# A minibinder against the helices of SixA

A histidine juts from a helix of SixA, a phosphohistidine phosphatase from Nitrosomonas, and meets side chains from across the sheet of a 67-residue minibinder. All structures and verdicts on binding here come from computation, not from measurement.

Target sequence: MSHLLYLLRHAKSDWKREVATDFERPLSKRGLSNAPKMAAWLAKQANMPVTIISSPALRAYQTASIFAHALDIPTQDIHFDNRIYDASLDILLAVIKALPEQEKSVLLIGHNPGLDFLLQALCRQQTKPRADGKLMTTCAVAKIAVESRWQDIAKKHCMLYSLSRPREVL

Starting binder: MEEIEKLAKKKLKELAGVDIEEPATAYFSSPDYDVVMFRYKPKGKIYVVIIDKEDVDKVTILSFPYR

The two are predicted to dock like this:
Amino acid sequence: MSHLLYLLRHAKSDWKREVATDFERPLSKRGLSNAPKMAAWLAKQANMPVTIISSPALRAYQTASIFAHALDIPTQDIHFDNRIYDASLDILLAVIKALPEQEKSVLLIGHNPGLDFLLQALCRQQTKPRADGKLMTTCAVAKIAVESRWQDIAKKHCMLYSLSRPREVL
Amino acid sequence: MEEIEKLAKKKLKELAGVDIEEPATAYFSSPDYDVVMFRYKPKGKIYVVIIDKEDVDKVTILSFPYR
Repeated sequence: MSHLLYLLRHAKSDWKREVATDFERPLSKRGLSNAPKMAAWLAKQANMPVTIISSPALRAYQTASIFAHALDIPTQDIHFDNRIYDASLDILLAVIKALPEQEKSVLLIGHNPGLDFLLQALCRQQTKPRADGKLMTTCAVAKIAVESRWQDIAKKHCMLYSLSRPREVL
Repeated sequence: MEEIEKLAKKKLKELAGVDIEEPATAYFSSPDYDVVMFRYKPKGKIYVVIIDKEDVDKVTILSFPYR
């Protein structure tokens, strides 16, 4: 049984204002402007995600709500998992392994560097960073084929179908 | 009904000619702005209304289709 894992790095966050905690850092106005465009682009793709799991950090929550709207997923159906916030690779793998097997197409919304590590660890293909060395830019979407049960996901056993960055597809 | 939701609907009507009676489907607040989102089924669109907290006449309206 094949599963689809979409990785999404939250949209551009606001660094111009002091925040009480990093957890509460919101999207910038540029992030709020760009996220809907990328969400609409994703909603037009074949086999689009039908389940969202996200970090609860404010910037990820805002990104998740925008993508949920584009995908016609009710906001209350977004699954938040505290472990995704500042997650290591091993924590992200544990989150994925615990996904319900009936969830065939899942969007995981998280943070770097964890998402870069996860993409590089799962996929057999050499990933293609930009010239500046960046792999998962903000609002980038990686579409990954998981040719196993979620609980059996293994390093270097997944196929990267695409890595789509806003500047490349919008 | 919240005050910011009413303002967002007013701005949608004034600036985009969209008369939405449905309640907002999401609301976010930050130090610099409020964001109100609406699902508008007649056109199959989501509207995102971004309102500056320092100047409520500084409004950005975005729309995108949904599935």

That histidine is target His69. Below, target residues are marked as such, and all others belong to the binder. Each candidate is made from and compared with the parent sequence, meaning the best design so far.

## The loops at the rim

What does p.Tyr66Ile do to the binder's tail, where the tyrosine rests against target Ala70 and Asp72?

Result: The candidate is a poorer predicted binder, with no reliable placement on the target. Isoleucine may fit this edge less well than a flat ring, though that does not make a ring essential.

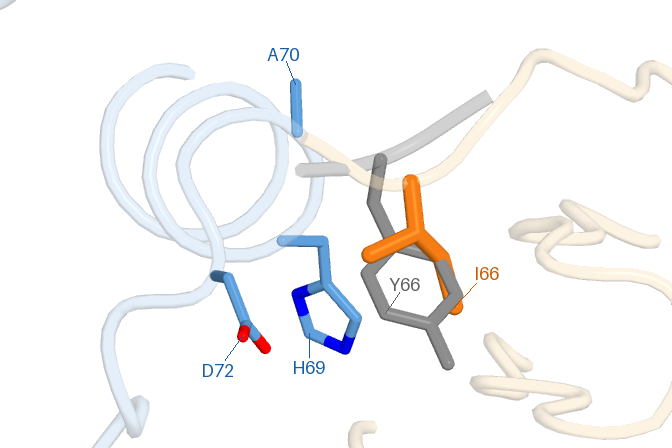
The p.Tyr66Ile replacement is overlaid on the parent pose, with the old side chain gray, the new one orange, and target His69, Ala70 and Asp72 blue. Each close-up shows one of several predicted models, with close polar atoms joined by dashes; the discussion ignores those that don't recur across predictions.

Loop residue Asp32 forms a salt bridge with target Arg17, close to the like charge of target Asp14. How does p.Asp32Glu fare?

Result: It is predicted to bind worse, and its pose is uncertain. The charge is unchanged, so the extra length may be what suits this spot poorly.

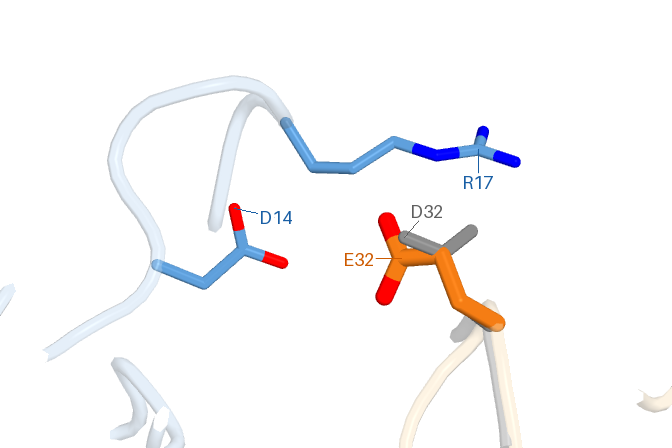
An overlay on the parent pose shows p.Asp32Glu beside target Asp14 and Arg17.

## The face of the sheet and the tail

On strand 2, Tyr33 touches target Lys29 and Leu32 and hydrogen-bonds to the backbone of target Leu27. What follows from p.Tyr33Phe?

Result: Predicted binding is worse, and no dependable pose emerges. Only the hydroxyl is removed, which suggests that the polar tip matters, though not necessarily through that particular bond.

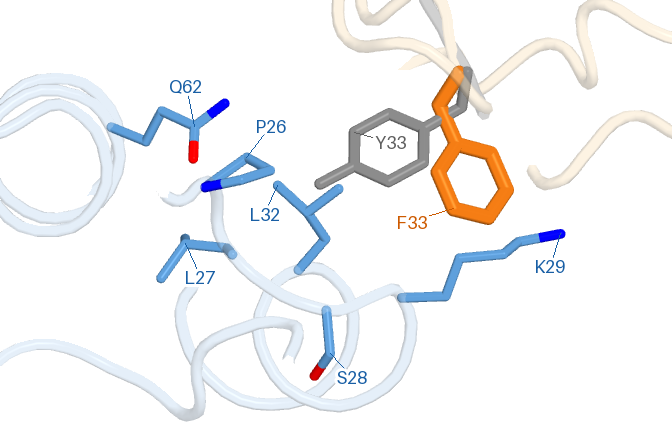
Target Leu27, Lys29 and Leu32 surround p.Tyr33Phe, laid onto the parent pose.

What about p.Phe64Ile on strand 4, where the ring lies against target Pro36, Ala40, His69 and Ala70?

Result: This is a poorer predicted binder, without a trustworthy pose. Both side chains are hydrophobic, so shape is the likelier problem.

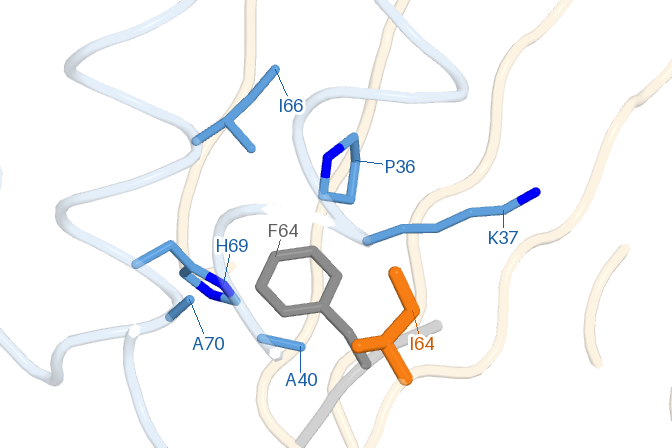
The p.Phe64Ile site appears with target Pro36, Ala40, His69 and Ala70.

Phe28 on strand 1 meets target Tyr61, Gln62 and Ser65, Leu62 on strand 4 meets target Ser33, and Tyr66 meets target Ala70 and Asp72. What does p.Phe28Ile/p.Leu62Val/p.Tyr66Ser do?

Result: Predicted binding is about the same, and the parent sequence stays. Ile28 trades target Tyr61 for target Ile66, Val62 adds target Lys37, and Ser66 makes no steady contact. Elsewhere, Val48 gains target Pro36 while Tyr33 loses its hydrogen bond. Gains and losses may cancel.

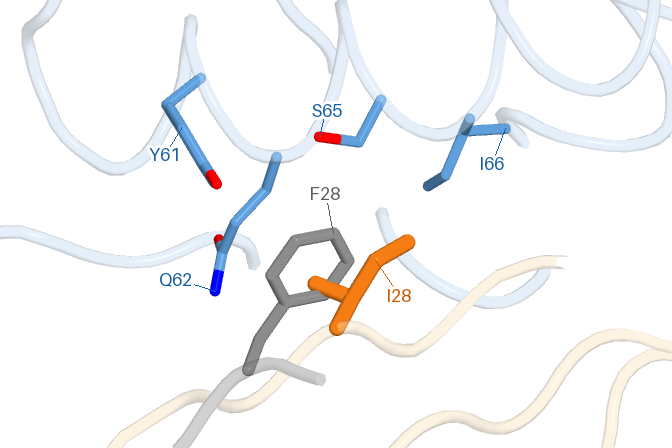
The p.Phe28Ile replacement is drawn with target Tyr61, Gln62, Ser65 and Ile66.

Arg39 on strand 2 pairs with target Asp72, which Tyr66 also touches. In the tail, Arg67 contacts target Met48 and bonds to the backbone of target Ala43 and Ala70. How does p.Arg39Glu/p.Tyr66Phe/p.Arg67Glu compare?

Result: The candidate is predicted to bind worse and cannot be placed with confidence. New negative charges near target Asp72 could be repelled, but no replacement is tested alone.

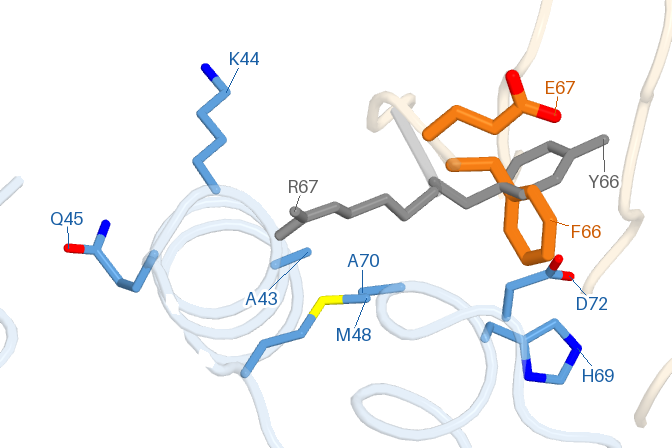
Laid onto the parent pose, p.Arg67Glu and p.Tyr66Phe appear near target Ala43, Met48, Ala70 and Asp72.

Ala26 on strand 1 only grazes target Ser65 and His69, while Phe28 lies by target Gln62 and Phe64 by target Pro36 and Ala40. What comes of p.Ala26Ser/p.Phe28Trp/p.Phe64Asn?

Result: A poorer predicted binder emerges, its pose unresolved. Polar asparagine on a hydrophobic patch or crowding by tryptophan could each be responsible.

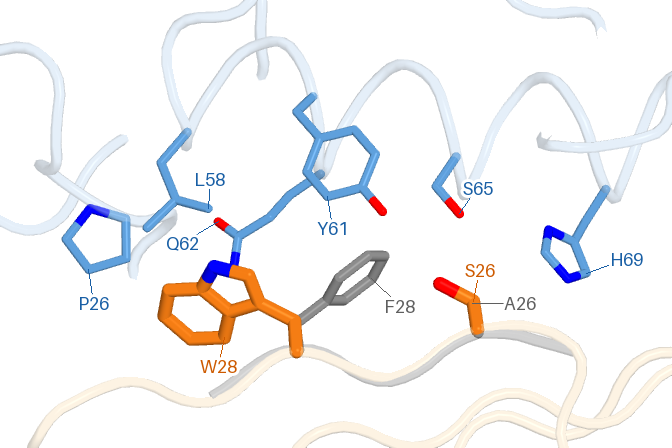
The parent pose carries p.Phe28Trp and p.Ala26Ser beside target Tyr61, Gln62, Ser65 and His69.

What happens with p.Phe28Ile/p.Tyr33Leu/p.Tyr66Phe, which alters the rings facing target Gln62, Lys29 and Asp72, respectively?

Result: Binding is expected to be worse, and the new contacts are uncertain. Losing Tyr33 is a plausible cause, given its sensitivity to phenylalanine, but the effects cannot be separated.

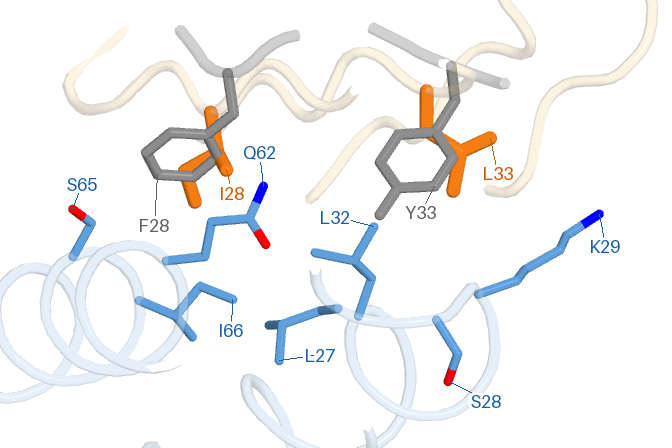
Both p.Phe28Ile and p.Tyr33Leu are shown with target Lys29, Leu32, Gln62 and Ile66.

Leu62 leans on target Ser33, in a helix. What does p.Leu62Gln change?

Result: The candidate is a poorer predicted binder and finds no convincing pose. This strand position probably prefers a nonpolar side chain, even opposite a serine.

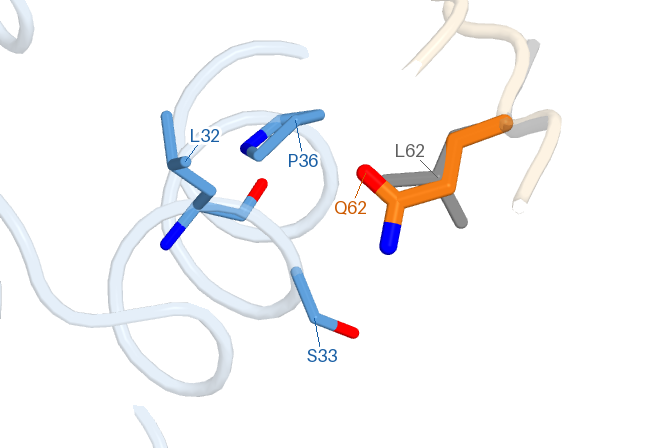
Target Leu32, Ser33 and Pro36 flank p.Leu62Gln, overlaid on the parent pose.

Phe64 spans two helices, from target Pro36 and Ala40 to target His69 and Ala70. How does p.Phe64Val fare?

Result: It is predicted to bind far better and becomes the parent sequence. Val64 sits against target Pro36, Lys37 and Ala40. Ala26 now meets target His69, and Phe28 leaves target Tyr61 for target Leu32 and Ile66. Thr25 loses its packing against target His69, and Tyr33 its hydrogen bond. A small, strand-favoring residue may let the sheet settle differently. Isoleucine is only slightly larger, and the contacts do not explain its opposite outcome.

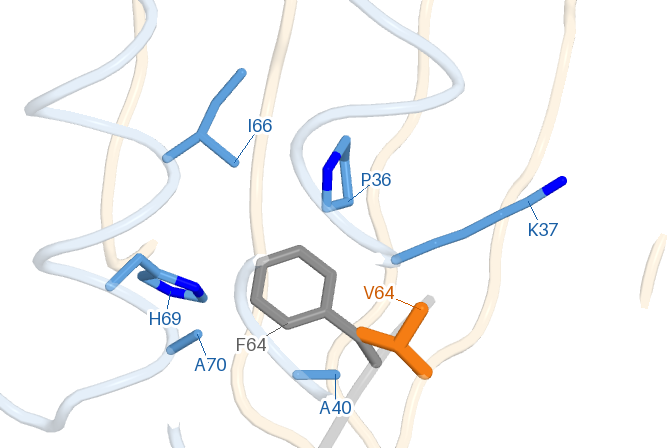
The p.Phe64Val replacement lies among target Pro36, Lys37, Ala40, His69 and Ala70.

## Around the salt bridges

With Val64 in place, Asp32 still pairs with target Arg17 near target Asp14. What does p.Asp32Gln do?

Result: Predicted binding is far worse. Gln32 touches and hydrogen-bonds to target Arg17, but the salt bridge is gone and Pro31 loses contact with that arginine. Together with the glutamate outcome, this suggests that both charge and short reach matter.

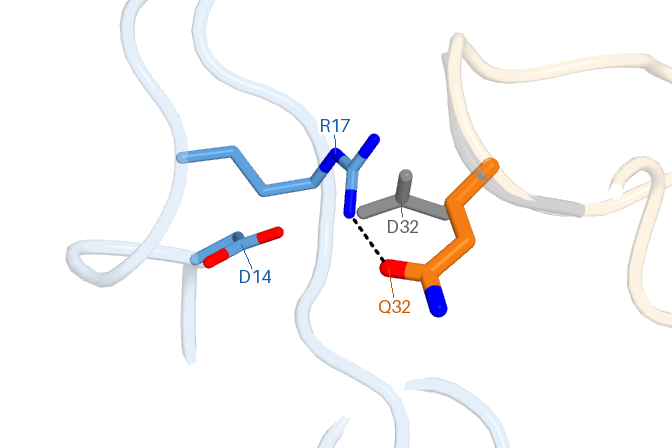
Target Asp14 and Arg17 are drawn beside p.Asp32Gln.

Arg39 now lies against target His69, bonds to its backbone and forms a salt bridge with target Asp72. What follows from p.Arg39Phe?

Result: This is a much poorer predicted binder, with no reliable pose. Phenylalanine can supply neither the charge nor the hydrogen bond, which likely explains the loss.

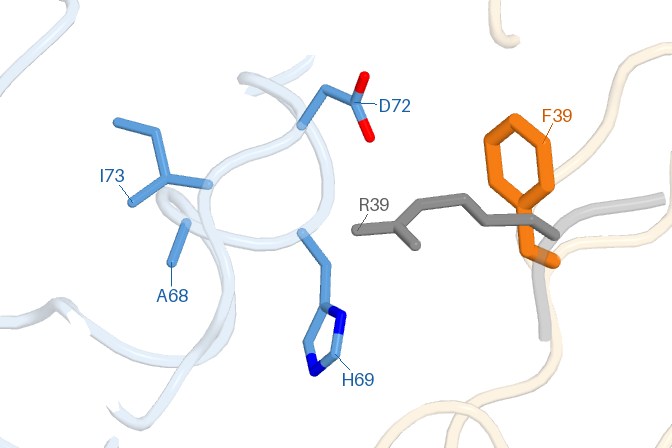
The p.Arg39Phe site is shown with target His69 and Asp72.

What about p.Tyr33Leu alone, where the tyrosine still covers target Lys29 and Leu32?

Result: The candidate is predicted to bind far worse, and its placement is doubtful. The parent sequence already lacks the bond to target Leu27, so the ring's broad surface probably counts as well as its tip.

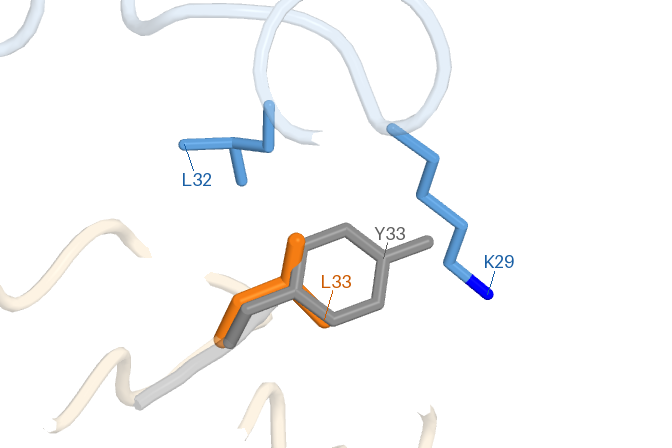
Target Lys29 and Leu32 accompany p.Tyr33Leu.

Loop residue Pro31 nestles against target Arg17 and Pro26. How does p.Pro31Met compare?

Result: It is a far poorer predicted binder, lacking a credible pose. Proline's rigidity may shape the loop that presents Asp32, a job flexible methionine would do badly.

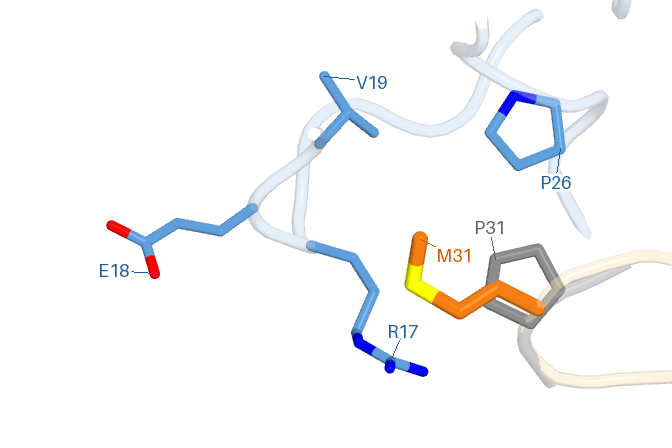
The p.Pro31Met replacement appears with target Arg17, Glu18, Val19 and Pro26.

## Strand 4 and the rest of the sheet

Leu62 touches only target Ser33. What comes of p.Leu62Ile?

Result: The candidate is a far better predicted binder, and Ile62 joins Val64 in the parent sequence. It keeps target Ser33 and adds target Pro36 and Lys37. Branching near the backbone suits a strand and may present the nonpolar surface better to this helix. Valine shares that branching, but it is shorter and appears only in a combination with no net change.

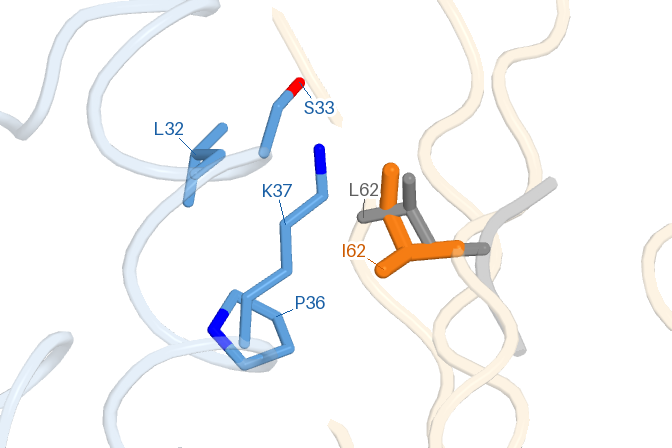
Target Leu32, Ser33, Pro36 and Lys37 surround p.Leu62Ile.

On the same strand, Thr60 touches and hydrogen-bonds to target Lys29. What does p.Thr60Glu do?

Result: Predicted binding is essentially unchanged, so Thr60 stays. Glu60 forms a salt bridge with target Lys29 and a hydrogen bond to target Ser33. The cost of drawing charged groups out of water may offset these gains.

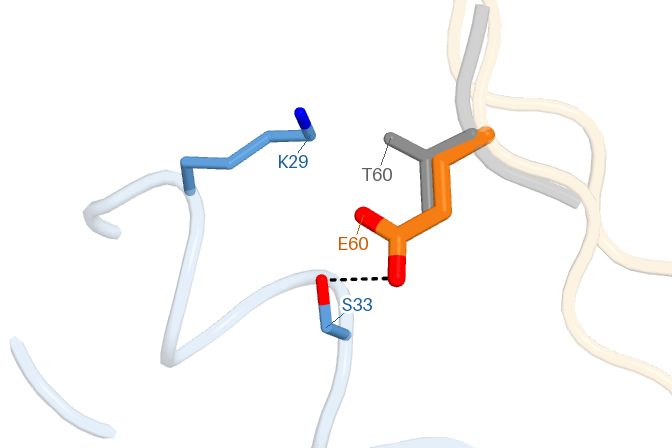
The p.Thr60Glu site is drawn with target Lys29 and Ser33.

Asp32 pairs with target Arg17, and Val48 on strand 3 touches target Pro36. Arg67 now contacts target Ala43 and Met48 and bonds to the backbone of target Leu71. How does p.Asp32Glu/p.Val48Leu/p.Arg67Met fare?

Result: It is predicted to bind much worse. Glu32 keeps the salt bridge and Leu48 adds target Ile66, but Met67 only brushes target Ala43 and Ala70, and Pro31 parts from target Arg17. A displaced loop and a loosened tail may both contribute, though only the glutamate has also been tried alone.

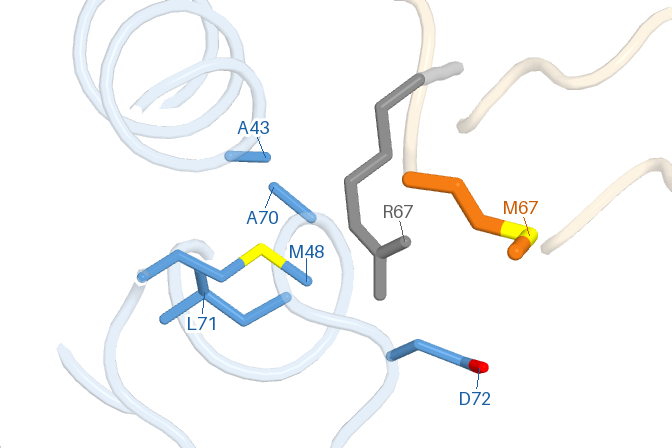
The p.Arg67Met replacement is shown near target Ala43, Met48, Ala70 and Leu71.

Ala26 touches target His69, Phe28 covers target Leu32, Gln62, Ser65 and Ile66, and Arg39 links target His69 and Asp72. What happens with p.Ala26Leu/p.Phe28Met/p.Arg39Lys?

Result: This is a better predicted binder, and all three replacements are kept. Leu26 stays on target His69, Met28 holds target Gln62 and Ile66, and Lys39 preserves the arginine's interactions. Thr25 regains its packing against target His69, while Ile50 loses target Lys29 and Ile62 loses target Pro36. A snugger fit around the histidine is possible, but no single replacement can be credited.

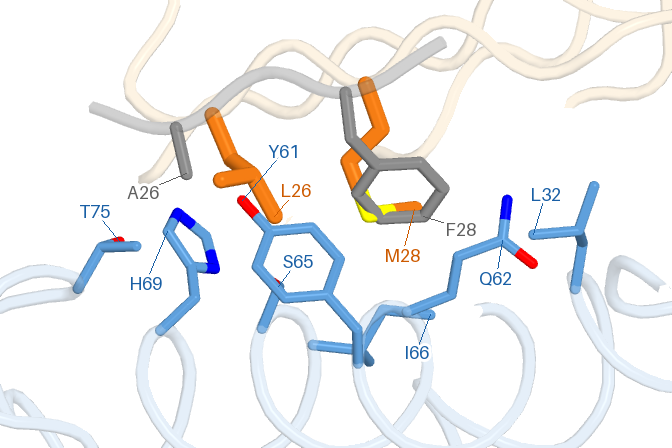
Both p.Phe28Met and p.Ala26Leu appear with target Leu32, Gln62, Ser65, Ile66 and His69.

## The whole interface

The best design overall carries p.Ala26Leu/p.Phe28Met/p.Arg39Lys/p.Leu62Ile/p.Phe64Val. It is predicted to bind far better than the starting binder, with a confidently modelled interface.

Final binder: MEEIEKLAKKKLKELAGVDIEEPATLYMSSPDYDVVMFKYKPKGKIYVVIIDKEDVDKVTIISVPYR

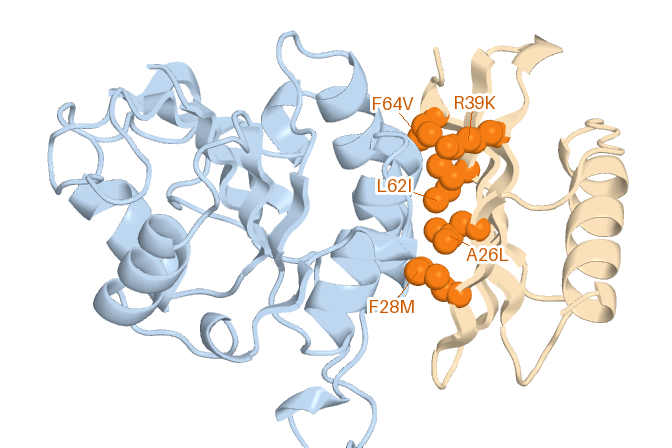
The final complex shows the target in pale blue and the binder in pale orange, with side chains that differ from the start as orange spheres.

The predictions favor compact, branched, nonpolar residues against the target helix running through Ser33, Lys37 and Ala40. Ile62 and Val64 each bring a large predicted gain alone. Around target His69 and Ile66, the favored arrangement combines Thr25 with nonpolar Leu26, Met28, Met37 and Ile46, although their separate contributions are untested.

At the edges, the predictions favor lysine or arginine at position 39 facing target Asp72, rigid Pro31 and short, acidic Asp32 facing target Arg17, and Tyr33 over target Lys29 and Leu32. The tail keeps Tyr66 and Arg67, on less clear evidence.

They disfavor lengthening or neutralizing Asp32, stripping Tyr33 of its hydroxyl or ring, and placing methionine at 31, phenylalanine at 39, glutamine at 62, or isoleucine at 64 or 66. On this surface, even a chemically conservative replacement can shift predicted binding sharply, so side-chain shape needs as much care as charge.